Substitutions in a minibinder against a DUF2127 domain-containing protein

The target was a DUF2127 domain-containing protein from Planctomycetia.

Target sequence: MTADRLLWWLMRLDACVVLCAAPCALLPFEWMSTVHRDWLGLGELPDAVITRYMARSLSLLYALHGAVVFTITVRWREYRSMVPVLAYLHTALGAGVFLADLNAGVPWWWAASEGPGVVAFGLVKLFLYRRASRTGTAVS

Starting binder sequence: SRRLKRMLYIIIVTFLFESAFTFLLRGYLAEYNKGKGGNPEELEKSMFKKLFKAVSSIFSFARRLARALD

All structures and binding effects described here were computed, not measured.

1. Under K50A/S60R, predicted affinity held steady, and the starting design remained the template, the best design so far. Both positions lay on binder helix 2 and made no lasting target contact before or after, which probably explained the tolerance.

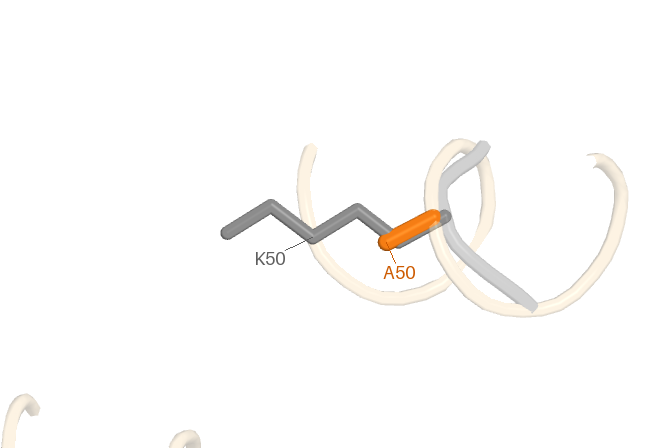
K50A, with no target residue near enough to draw; close-ups show old side chains in gray, new ones in orange and target residues in blue. These views use one predicted model apiece and draw its polar contacts as dashes; some don't hold up in repeat predictions, and the text doesn't count them.

2. After E44I/F48V, the binder was predicted to hold the target far more loosely than the template did. On helix 2, I44 still touched target I50 but lacked the glutamate's hydrogen bonds to the backbone of target V49 and I50. The short V48 reached neither residue, whereas F48 had rested on both. Together these losses may have unseated helix 2.

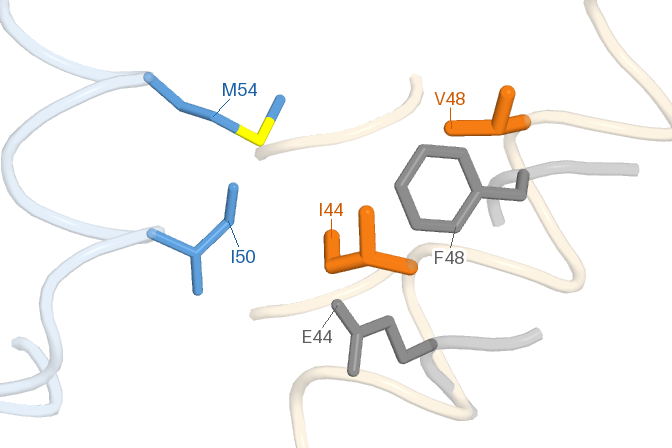
E44I/F48V near target I50 and M54, with the old binder superimposed on the new pose.

3. The Y28M/F48L variant matched the template in predicted binding. On helix 1, position 28 exchanged target P46 and I50 for T51, while L48 kept only target I50. Sizeable aliphatic side chains apparently sufficed in place of both rings.

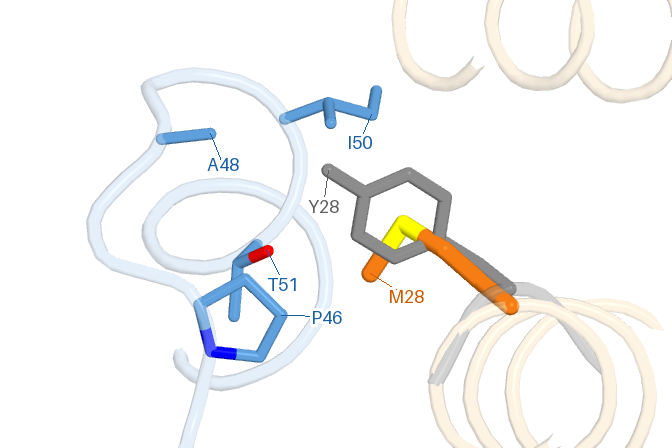
Y28M with target P46, A48, I50 and T51.

4. Under T22A/N33Q, computed affinity was essentially unchanged. Position 22 traded a hydrogen bond to target Y62 for possibly compensating nonpolar contact with target L58. Q33 only grazed target L42, whose backbone N33 had hydrogen-bonded.

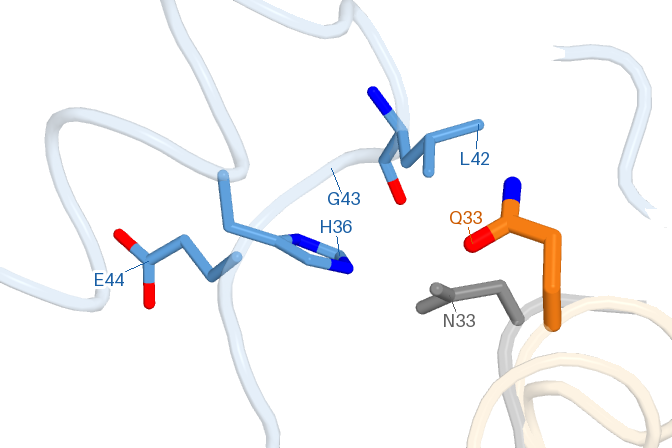
N33Q with target H36, L42, G43 and E44.

5. After F15W/F21H, the modelled binder held on about as tightly as the template. W15 left target H90 but kept L89 and hydrogen-bonded to its backbone. The more polar H21 lost target Y53, retained M54 and L61, and hydrogen-bonded to target S57, perhaps offsetting the reduced packing.

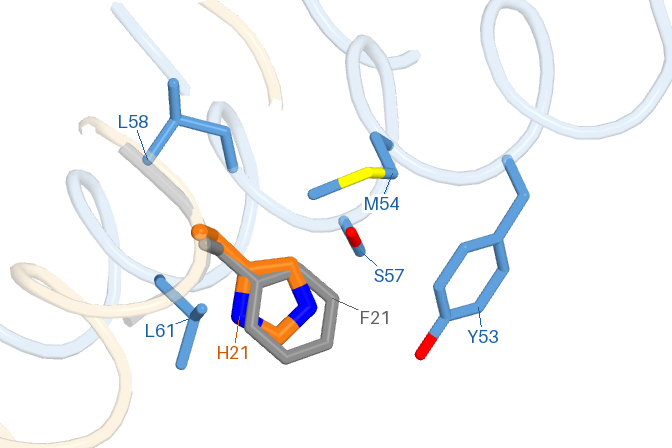
F21H with target Y53, M54, S57, L58 and L61.

6. The T14N/R26F variant was comparable to the template in predicted binding. N14 stayed against target L64 and added a hydrogen bond to the backbone of target L61. F26 lay against target A100, giving up the arginine's salt bridges to target D101 and E114, which seemed dispensable in this combination.

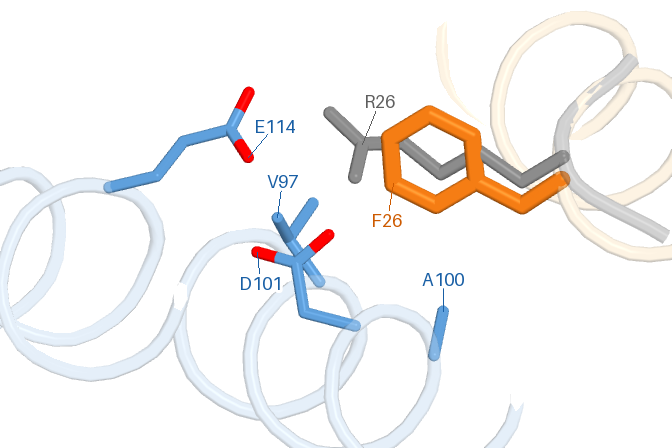
R26F with target V97, A100, D101 and E114.

7. Under R3Y/Y28A, predicted affinity went down. Y3 kept target Y79 and removed a like charge near target R75, but forfeited the salt bridge to target E78. A28 lost target P46 and I50 and, unlike methionine, found no replacement. Either loss could have been responsible.

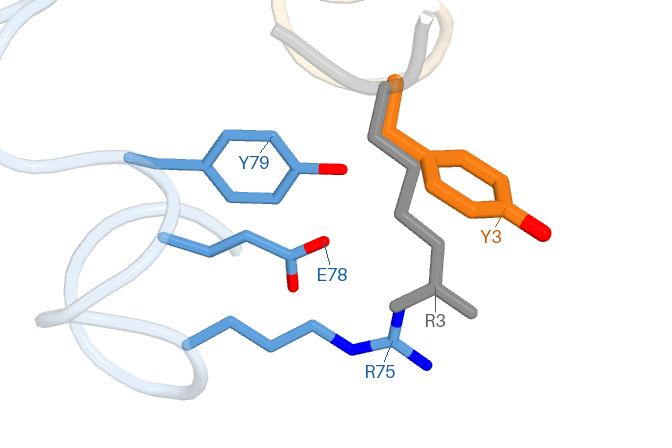
R3Y with target R75, E78 and Y79.

8. After L4F/L24S, the binder was expected to hold on more loosely than the template. F4 retained target M82 but not Y79, and S24 still met target M54. A bulky ring at position 4 may have fitted poorly, or the hydroxyl at 24 may have suited the nonpolar methionine less than leucine had.

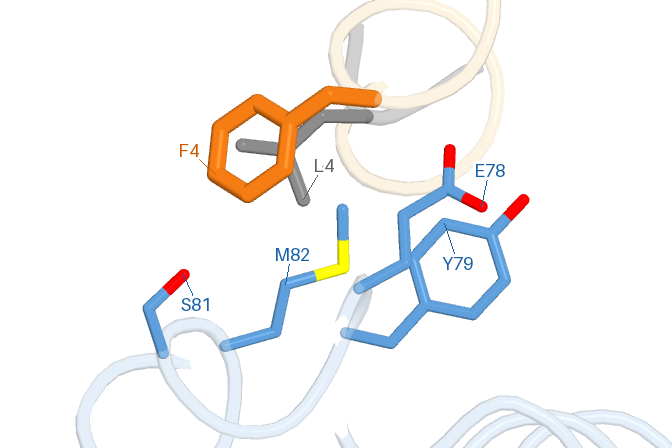
L4F with target E78, Y79, S81 and M82.

9. The F15V/M47V variant bound much like the template in the predictions. V15 kept target L89 but lost H90, while V47 settled against target I50, which the methionine had only brushed. A ring at position 15 thus appeared unnecessary in this pairing.

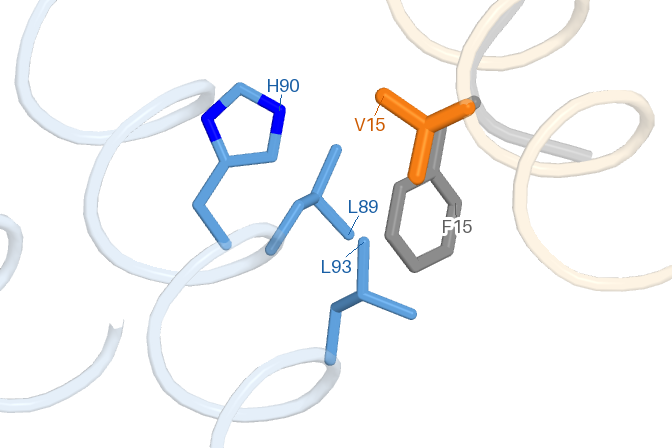
F15V with target L89, H90 and L93.

10. Under S1V/F15L, predicted affinity fell steeply. The N-terminal residue lost a marginal contact with target E78, L15 kept target L89 but not H90, and binder I11 parted from target L86. Valine at 15 had lost H90 without evident penalty, so the contacts did not explain a drop this large.

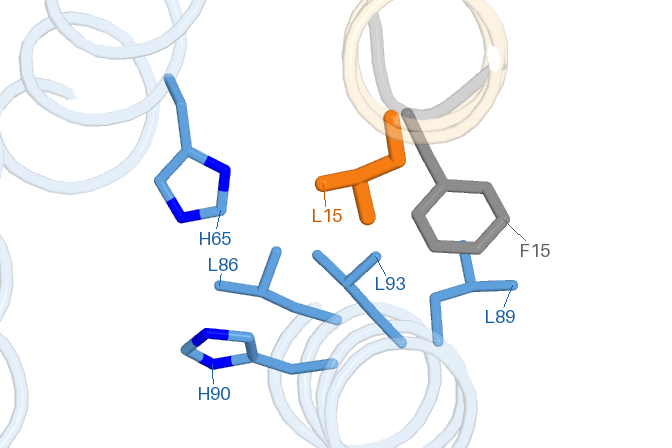
F15L with target H65, L86, L89, H90 and L93.

11. The L25F/N33Q variant was a stronger predicted binder than the template, still the starting design, and replaced it. Where L25 had touched only target M54, the larger F25 spanned target T51, M54 and A55, and binder Y28 gained a hydrogen bond to target T51. Q33 touched target L42 without the former backbone hydrogen bond. Broader aromatic packing was the likelier cause, although L25F was not tested alone.

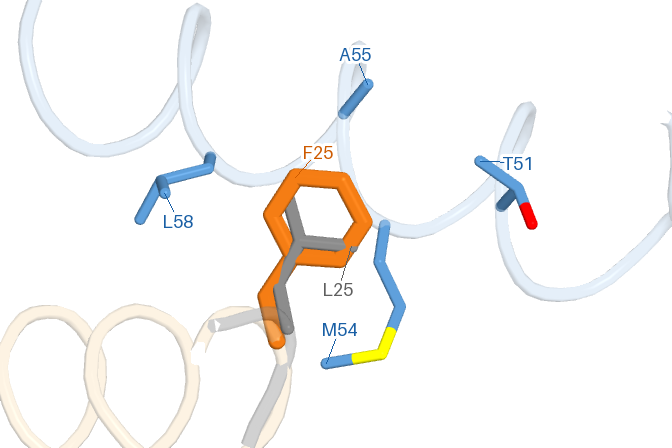
L25F with target T51, M54, A55 and L58.

12. After F23L/F25L, the modelled binder held on more loosely than the new template. F23 had rested on target L93, G96 and V97, whereas L23 merely skimmed target G96, V97 and A100. Position 25 fell back to target M54 alone. Leucine was probably too small at one or both sites.

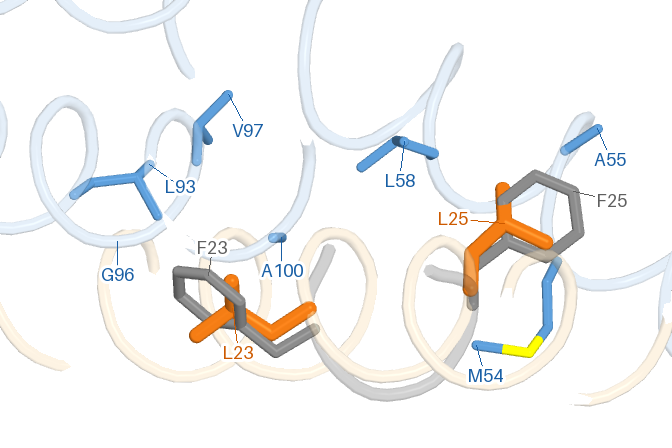
F23L/F25L with target M54, A55, L58, L93, G96, V97 and A100.

13. Under L4K/T22N, predicted affinity went up, and this variant became the template. Position 4 moved from target Y79 and M82 to E78, placing a positive side chain against an acidic one. N22 preserved the hydrogen bond to target Y62 while also touching target L58, and binder E18 gained a hydrogen bond to target H65. Either substitution may have improved the polar fit.

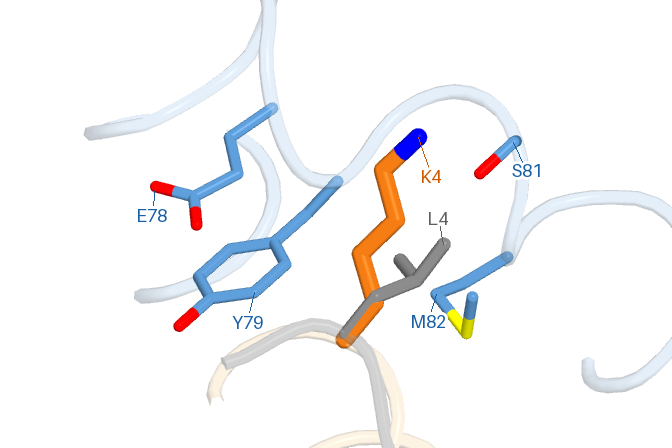
L4K with target E78, Y79, S81 and M82.

14. After M7Y/Y32I, the binder's predicted hold was looser than the template's. Y7 kept target T71, I72, Y79 and M82 and added packing and a backbone hydrogen bond at target V68, while I32 retained target P46. The cost may have arisen elsewhere: binder E18 lost its hydrogen bond to target H90, and binder Y28 left target P46.

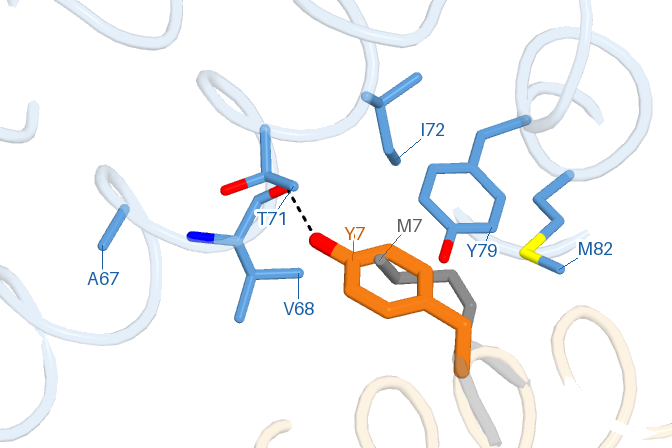
M7Y with target V68, T71, I72, Y79 and M82.

15. The F15Y/F48M variant was on a par with the template in computed binding and was not retained. Y15 hydrogen-bonded to target H65 and H90 and extended its packing to target H65 and L86. However, binder E18 lost its own bond to target H90, suggesting an exchange of partners with little net gain. M48 kept target I50 but not V49.

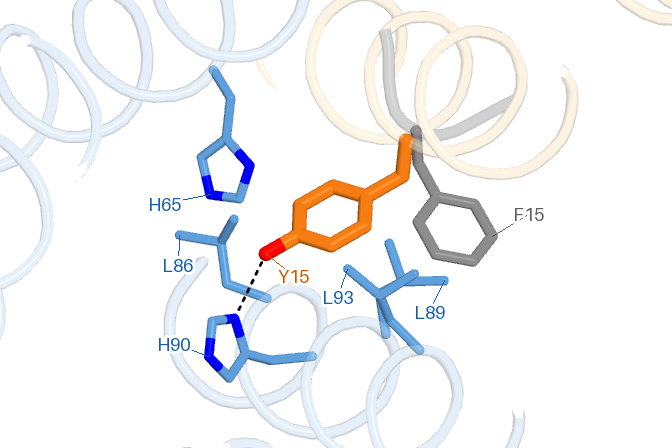
F15Y with target H65, L86, L89, H90 and L93.

16. Under F17Y/F48M, predicted affinity stayed about level. Y17 lay against target L61 as phenylalanine had, and M48 again kept only target I50. Binder E44 lost its hydrogen bonds to the backbone of target V49 and I50, so their loss alone probably did not account for step 2.

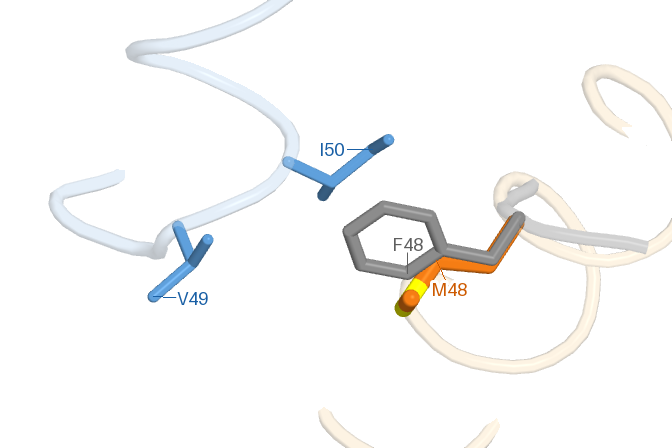
F48M with target V49 and I50.

17. After F15Y/S57A, the binder was predicted to hold on about as tightly as the template. Binder position 57, on helix 2, had no lasting target contact as either residue. Y15 again bonded to target H65 and H90, apparently at the expense of binder E18's bond to the latter.

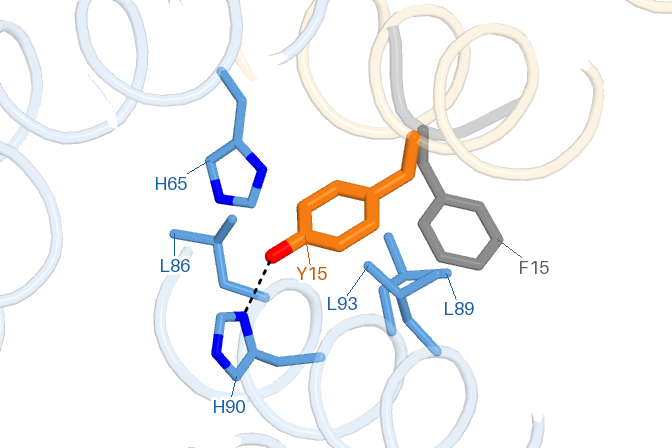
F15Y among target H65, L86, L89, H90 and L93.

18. The F15Y/L29V variant differed little from the template in predicted binding and was not adopted. Y15 made the same exchange with binder E18 at target H90. The shorter V29 kept target L45 but lost P46, perhaps balanced by a new hydrogen bond from binder Q33 to the backbone of target E44.

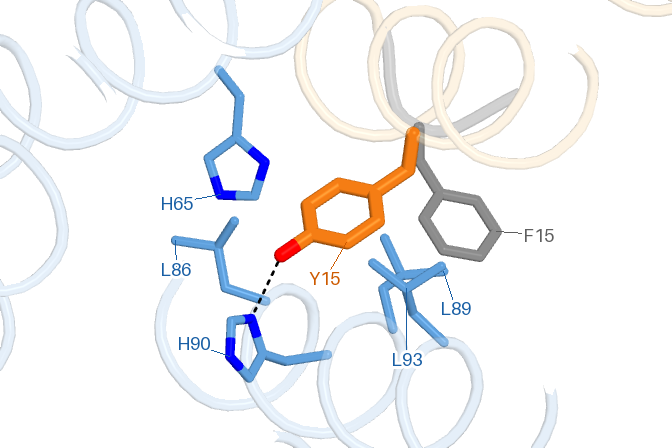
F15Y beside target H65, L86, L89, H90 and L93.

The best design was the template from step 13, carrying L4K/T22N/L25F/N33Q. It was predicted to bind far better than the starting design, and its interface was modelled with confidence.

Final binder sequence: SRRKKRMLYIIIVTFLFESAFNFLFRGYLAEYQKGKGGNPEELEKSMFKKLFKAVSSIFSFARRLARALD

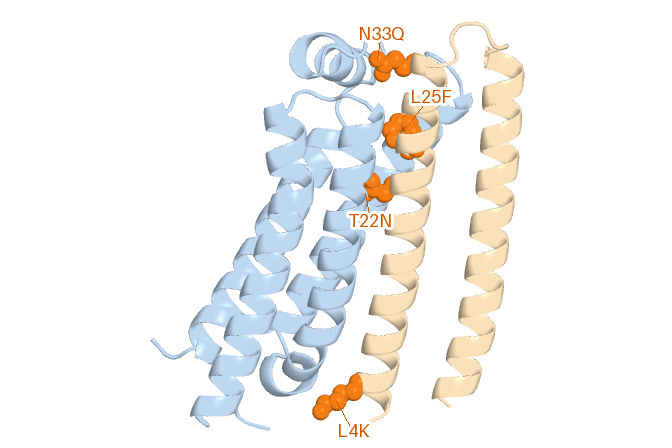
The final complex, with the target in pale blue, the binder in pale orange and side chains that differ from the start as orange spheres.

Overall, the predictions favored a long, largely hydrophobic helix 1, with M7, L8 and I11 around target M82, F17 and F21 at target L61, F23 over target L93, G96 and V97, and F25 across target T51, M54 and A55. They also favored well-placed polar side chains: R3 and K4 beside target E78, N22 at target Y62, and E18 at target H65 and H90. Helix 2 met target V49 and I50 through E44 and a large nonpolar residue at 48, where phenylalanine, leucine and methionine all served. Because substitutions came in pairs, each single-position preference remained an inference.

The predictions disfavored pairs that shrank contacting rings (E44I/F48V, R3Y/Y28A, F23L/F25L and S1V/F15L), although position 15 accepted valine, tryptophan and tyrosine in other pairings. They also disfavored L4F/L24S and M7Y/Y32I, both of which placed a new ring near target M82. Added hydrogen bonds brought no predicted benefit when binder E18 lost its bond to target H90 in return.